# Substitutions in a minibinder against a RelE/ParE family toxin

The target was a type II toxin-antitoxin system RelE/ParE family toxin from a Verrucomicrobiota bacterium.

Target sequence: MEPWKIVFDEAAFHLFTASSAFERRKLLDAFADLRTNPQRDADYEGKDAAGRILSVWAMRPFLITYWLDSFISEIRIVNIEKIKY

Starting minibinder sequence: DPAYSIKPDGEVVLNFDSSEVEIKSVLLEEEDGVFRFTIFYLLPGEPREQILEISAEDFLTDAN

Structure prediction before any mutation:
Amino acid sequence: MEPWKIVFDEAAFHLFTASSAFERRKLLDAFADLRTNPQRDADYEGKDAAGRILSVWAMRPFLITYWLDSFISEIRIVNIEKIKY
Amino acid sequence: DPAYSIKPDGEVVLNFDSSEVEIKSVLLEEEDGVFRFTIFYLLPGEPREQILEISAEDFLTDAN
Repeated sequence: MEPWKIVFDEAAFHLFTASSAFERRKLLDAFADLRTNPQRDADYEGKDAAGRILSVWAMRPFLITYWLDSFISEIRIVNIEKIKY
Repeated sequence: DPAYSIKPDGEVVLNFDSSEVEIKSVLLEEEDGVFRFTIFYLLPGEPREQILEISAEDFLTDAN
């Protein structure tokens, strides 16, 4: 079984690198959790412009939007949003 | 030229031809205390890739 890989779309990549070191640590932990359990329950579902179903995980303070490309074992991180409370 | 720089606010700026590029996707890998970003991008008319590496110490430590 091949390990799952984290692949960012552009917007998610920019948010990730623009985050603080502490926030990047939290995001990396979340990605590791996704890589070990890619079929985890999402908090919400969304849809992209092409109609693809997206999973949304509310990992405070972030919303991580992703989908799984199971043919090539990639977790595609479409967006990361920082939620202010 | 270094592969990256870290701004005072903590933002990591990757050193590649980014002024005219369209980033399609970025693969993240980690090996031996180094994060590797494989950046798949378009430069006018052609797909390209560039690999940039950042030490975990630099990436996970605030620069100030």

Every structure and effect reported here was predicted by computation rather than measured.

## 1. F37W/L60R

The F37W/L60R variant underperformed the starting design in silico. On binder strand 4, W37 kept the contacts of F37 with target F13 and F16 and also reached target F8 and L28. In the binder helix, L60 had rested against target R24, R25 and L28, whereas R60 met only R25, bringing like charges together. The binder shifted and lost a backbone hydrogen bond to target T17. Repulsion was a plausible cause, although the bulkier tryptophan may have contributed. The starting sequence remained the working design.

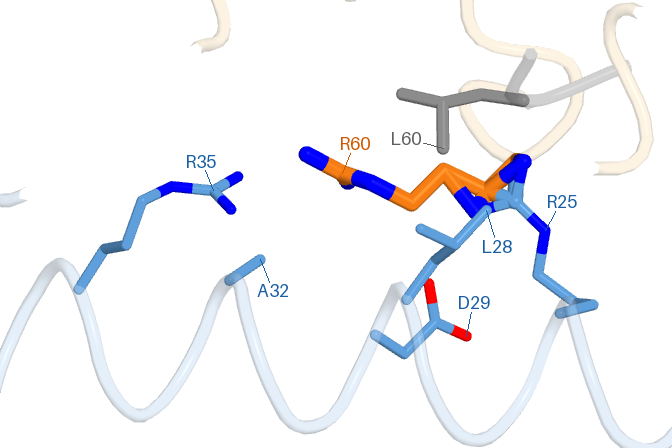
Binder L60R near target R25, L28, D29, A32 and R35, with the old binder overlaid on the new pose, the old side chain in gray, the new one in orange and target residues in blue. Only one of the repeated predictions is pictured each time, with dashes for its possible hydrogen bonds; only those that persist from model to model count as bonds in the text.

## 2. P44L/D62E

Predicted affinity increased with P44L/D62E. Binder loop position 44 made no lasting contact with the target as either residue. In the loop after the binder helix, D62 had hydrogen-bonded to the backbone of target A21; the longer E62 also bonded to that of F22 and lay against A21. Elsewhere, the backbone of binder D9 gained a hydrogen bond to target R24, while binder V12 lost its bond to target T17. The extra reach of glutamate may have helped, but neither substitution was tested alone. Both entered the working design.

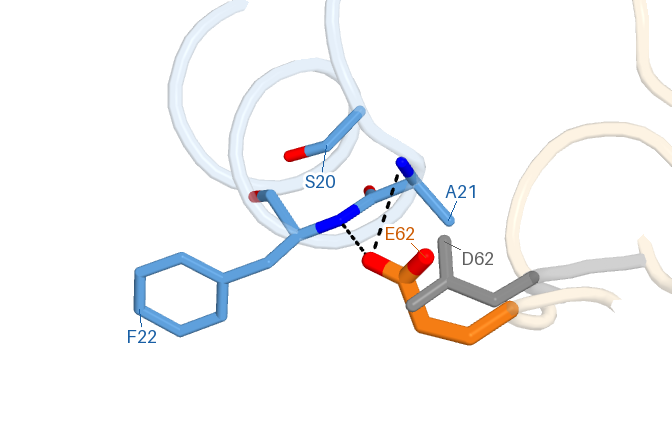
Binder D62E with target S20, A21 and F22.

## 3. T61M/E62L

T61M/E62L left predicted affinity essentially unchanged and was not retained. Binder T61 had only grazed target A21 and R25, and M61 settled against A21. Leucine at 62 gave up the hydrogen bonds to the target backbone and merely brushed R25. Either the new nonpolar contact offset that loss, or those bonds contributed little.

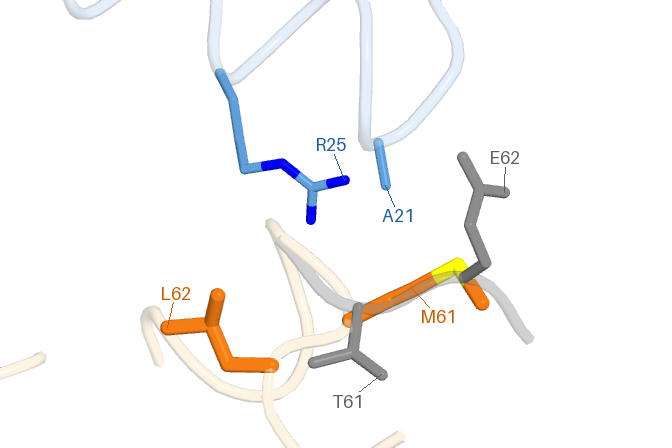
Binder T61M/E62L with target A21 and R25, the old binder overlaid on the new pose.

## 4. F37N

The single substitution F37N decreased predicted affinity sharply and was discarded. Binder F37 had lain against F13 and F16 on a target helix, but asparagine reached only F13. A small polar amide probably covered these aromatic rings poorly, suggesting that the phenyl ring at 37 was a major part of the hydrophobic interface.

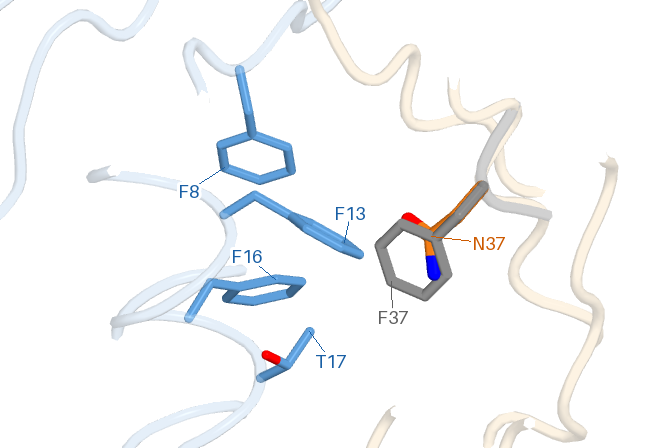
Binder F37N with target F8, F13, F16 and T17.

## 5. D9Y/E11F

With D9Y/E11F, the binder underperformed the working design in silico. The backbone of binder loop residue D9 had hydrogen-bonded to target R24, which Y9 only skimmed. On binder strand 2, position 11 exchanged a marginal contact with target R24 for one with T17. Neither ring found a substantial partner, and removing negative charge near an arginine may have added to the cost. The pair was dropped.

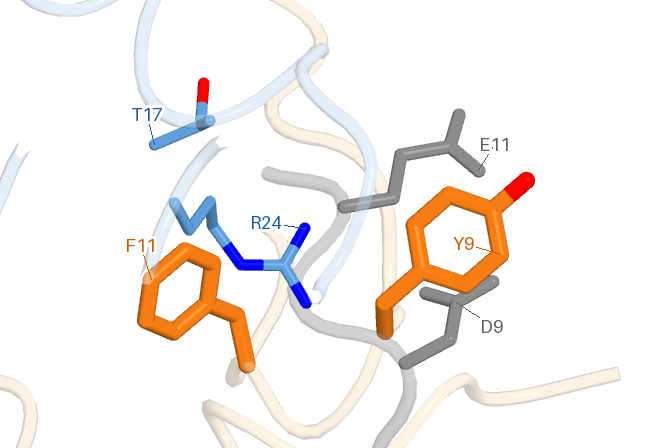
Binder D9Y/E11F with target T17 and R24.

## 6. D9S

D9S performed on a par with the working design in silico. Serine preserved the hydrogen bond from the binder backbone to target R24, as might be expected for an interaction that does not use the side chain. The carboxylate appeared dispensable, but D9 stayed in the working design.

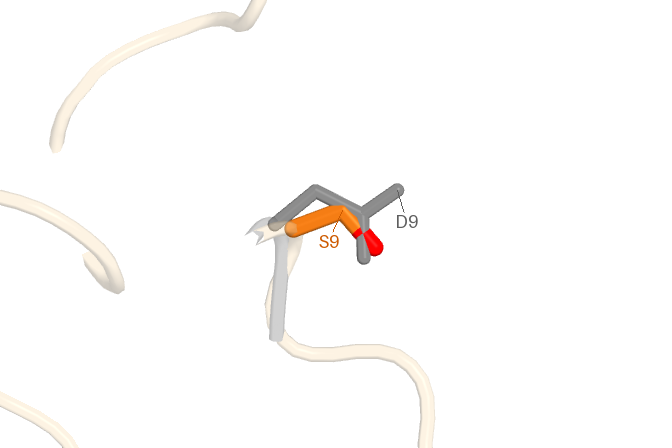
Binder D9S, with no target residue near enough to be drawn.

## 7. L28R

Predicted affinity decreased with L28R, which was not kept. Binder L28, on strand 3, had formed a backbone hydrogen bond with target I6 while its side chain lay against I6 and F8. Arginine preserved that bond and the F8 contact and reached target L28, but no longer nestled against I6. This nonpolar patch seemed to suit a branched hydrocarbon better than a long, charged side chain.

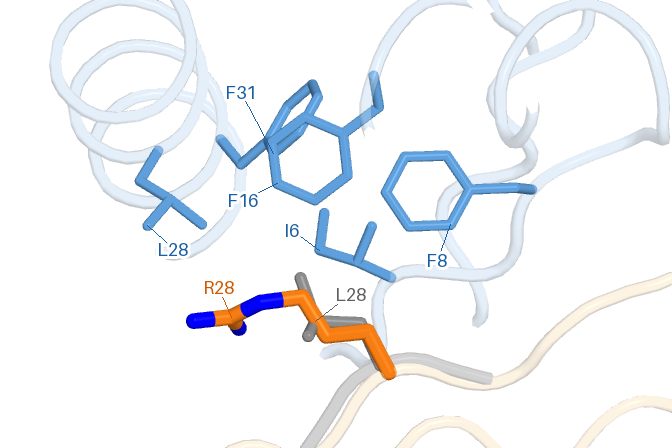
Binder L28R with target I6, F8, F16, L28 and F31.

## 8. L28S/L60V

The L28S/L60V variant underperformed by a wide margin in silico and was set aside. Binder S28 maintained backbone pairing with target I6 but lost F8. V60 only brushed target R25, where leucine had engaged R24, R25 and L28. Neighboring binder F59 also lost its contact with target F16 and its hydrogen bond to R24. New salt bridges from binder E29 and E30 to target K5 and R35, respectively, evidently did not compensate. Shortening the leucines probably removed important nonpolar contact, though their shares could not be separated.

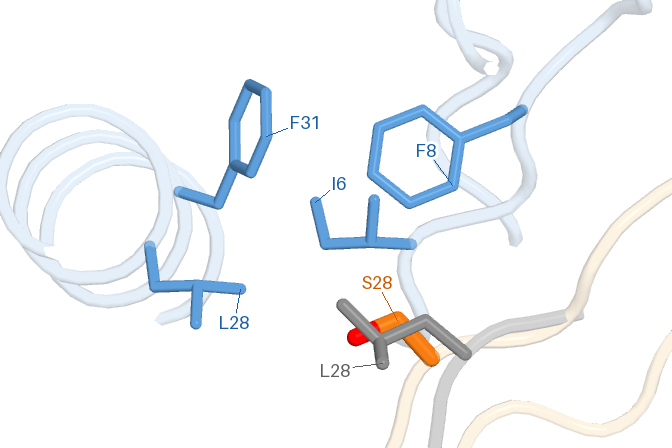
Binder L28S with target I6, F8, L28 and F31.

## 9. T61S/E62D

No appreciable change in predicted affinity followed T61S/E62D, and the working design stood. Binder S61, like threonine, stayed at the fringe of target A21 and R25. D62 formed a salt bridge with target R25 in place of the glutamate's bonds to the backbone of A21 and F22. That aspartate could return without a net penalty cautioned against crediting E62 alone for the gain in variant 2.

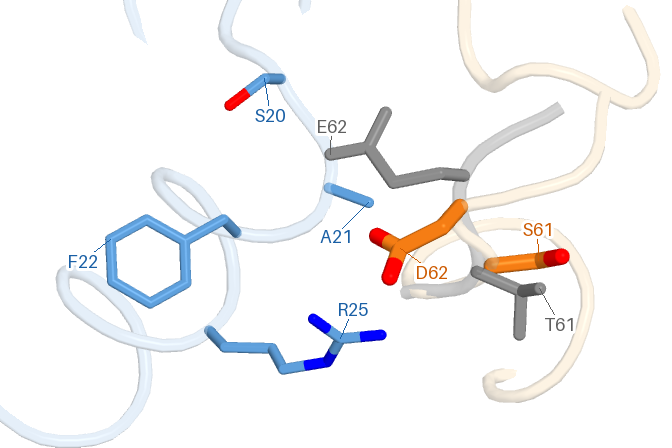
Binder T61S/E62D with target S20, A21, F22 and R25.

## 10. F37Q/I39V

Combining F37Q with I39V decreased predicted affinity, so neither was adopted. On binder strand 4, F37 had contacted target F13 and F16, and I39 had contacted F13. Their replacements made only glancing contact with the same rings. The result agreed with F37N in disfavoring a polar amide at 37, although the shorter valine may also have mattered.

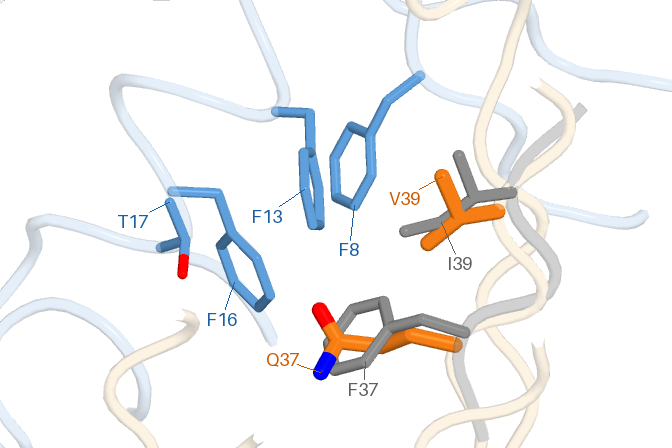
Binder F37Q/I39V with target F8, F13, F16 and T17.

## 11. F59Y/E62Y

In silico, F59Y/E62Y underperformed the working design and was rejected. In the binder helix, Y59 reproduced the contacts of phenylalanine with target F16 and R24, including the backbone hydrogen bond to R24. Y62 had no persistent partner on the target. Since the E62 bonds had been lost without net cost in variants 3 and 9, their absence was an incomplete explanation. The added hydroxyl at 59 or the large ring at 62 may have been unfavorable, but the contacts did not settle which.

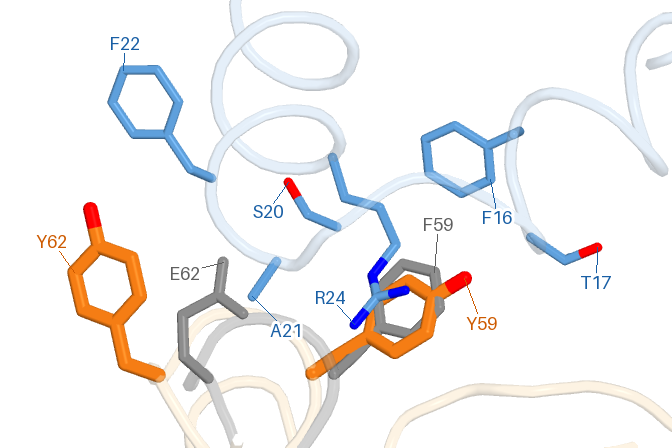
Binder F59Y/E62Y with target F16, T17, S20, A21, F22 and R24.

## 12. Y4F/F16V

The Y4F/F16V variant outperformed the working design in silico and replaced it. Binder position 4, on strand 1, and binder position 16, in a loop, lacked stable contact with the target both before and after substitution. The contacts therefore did not explain the gain; an indirect effect on the binder's own fold was one possibility.

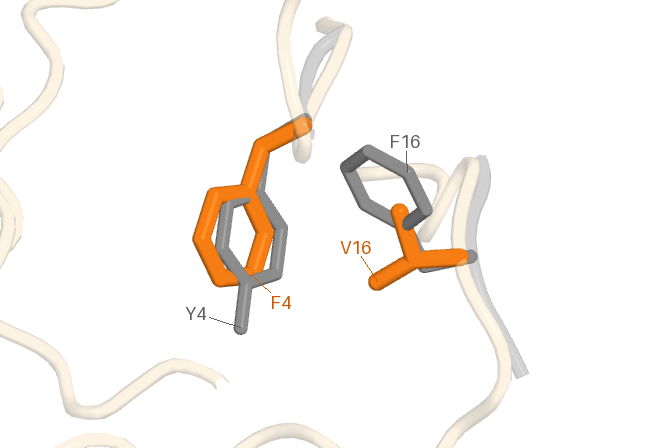
Binder Y4F/F16V, with no target residue close enough to appear.

## 13. D9S

Repeated in the updated working design, D9S again left predicted affinity about level. The binder backbone hydrogen-bonded to target R24 with either residue, reinforcing the inference that this contact did not need an acidic side chain. The substitution was not carried forward.

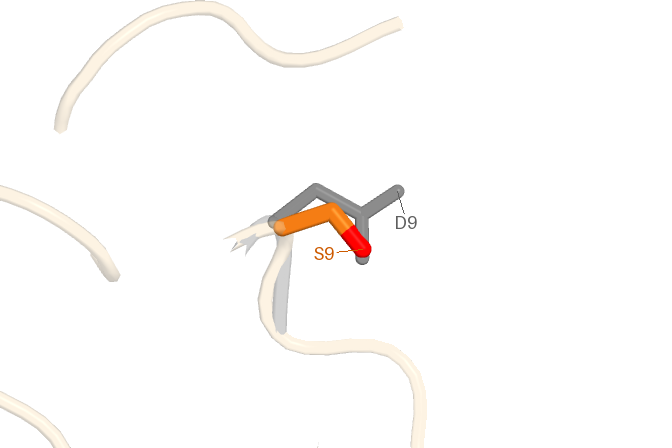
Binder D9S, with no target residue within drawing range.

## 14. S25N/F59D

A large decrease in predicted affinity accompanied S25N/F59D, which was discarded. On binder strand 3, S25 had lightly touched target V7, F8 and R76, and N25 sat more closely against V7. D59, however, lost all the contacts of F59 with target F16 and R24, and binder L60 came away from target R24, R25 and L28. A new salt bridge between binder D9 and target R24 did not rescue the variant. Replacing the ring with a short, charged group probably loosened the hold of the binder helix.

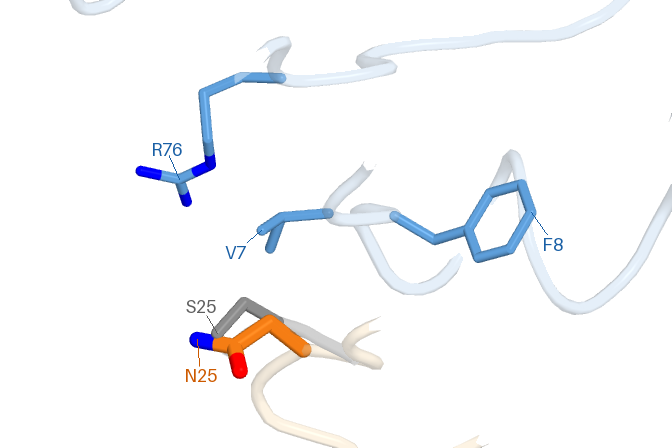
Binder S25N with target V7, F8 and R76.

## 15. V12H/F59D

V12H/F59D greatly underperformed the working design in silico and was not retained. On binder strand 2, H12 kept the contacts of valine with target F13 and T17, reached H14 and hydrogen-bonded to T17. Yet D59 again disengaged, and binder L60 lost target R24 and L28. Similar losses alongside different partner substitutions pointed to F59D as the likely cause, although it was never tested alone.

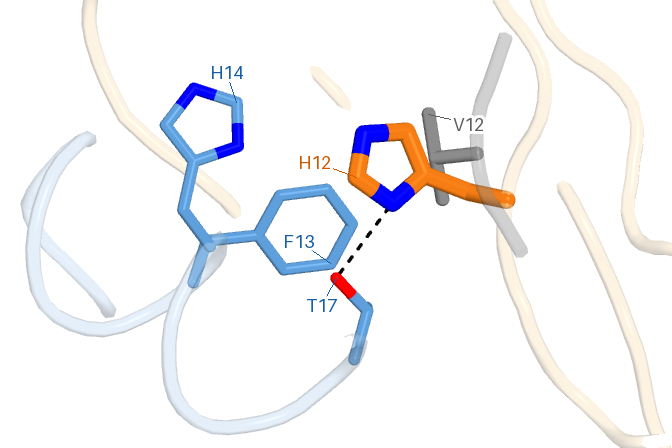
Binder V12H with target F13, H14 and T17.

## 16. S18A

Predicted affinity held steady with S18A. Neither serine nor alanine at this binder loop position engaged the target consistently, so removing the hydroxyl presumably cost nothing at the interface. The working design kept S18.

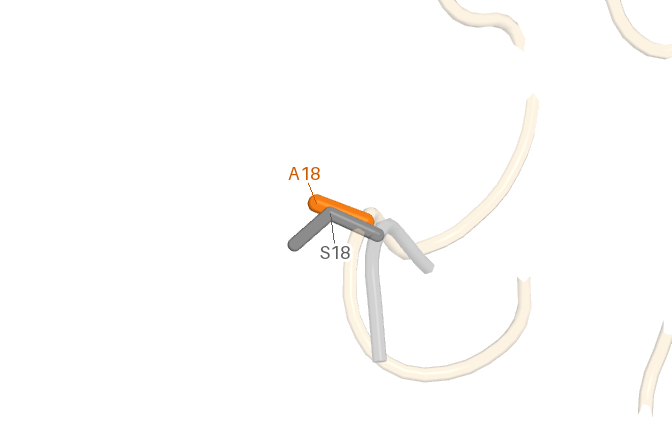
Binder S18A, with no target residue near enough to be shown.

## 17. T61N

T61N increased predicted affinity and was incorporated into the working design. In the loop following the binder helix, threonine and asparagine alike made only faint contact with target A21. The gain belonged to this single substitution, but the contacts did not account for it. Asparagine may have better suited the local backbone shape.

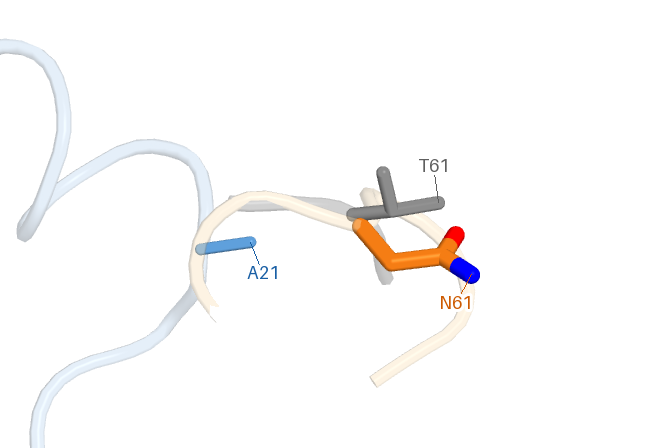
Binder T61N with target A21.

## Final design and the preferences of the target

The best design overall was variant 17, which carried Y4F/F16V/P44L/T61N/D62E. It far outperformed the starting design in silico, and its interface was predicted with confidence.

Final sequence: DPAFSIKPDGEVVLNVDSSEVEIKSVLLEEEDGVFRFTIFYLLLGEPREQILEISAEDFLNEAN

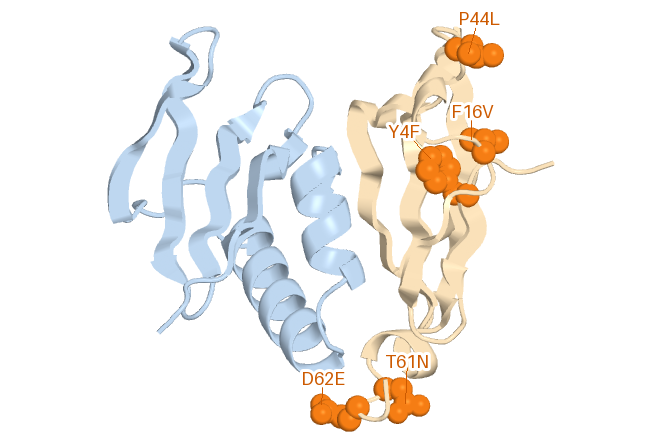
The whole final complex, with the target in pale blue, the binder in pale orange and side chains that differ from the start as orange spheres.

The predictions favored a binder that paired with a target strand and covered the adjacent hydrophobic surface. Binder V26 and L28 supplied backbone hydrogen bonds to target F8 and I6, respectively, with leucine preferred at 28. Nonpolar binder residues V12, I23, V26, F37 and I39 gathered around target F13, and phenylalanine at 37, which also reached target F16, was the most clearly isolated preference. In the binder helix, the favored pair was F59 against target F16 and R24, and L60 against target R24, R25 and L28. These arginines appeared to offer their aliphatic stems as a surface for hydrophobic side chains.

The predictions disfavored polar amides at binder position 37 and arginine at 28. They also disfavored variants containing serine at 28, aspartate or tyrosine at 59, valine or arginine at 60, tryptophan at 37, or aromatic rings at 9 and 11, although all of these were tested only in pairs. Added salt bridges did not make up for lost nonpolar contact. Every retained substitution lay at the margin of the interface or away from it, so the predictions favored preserving binder L28, F37, F59 and L60 while varying the periphery.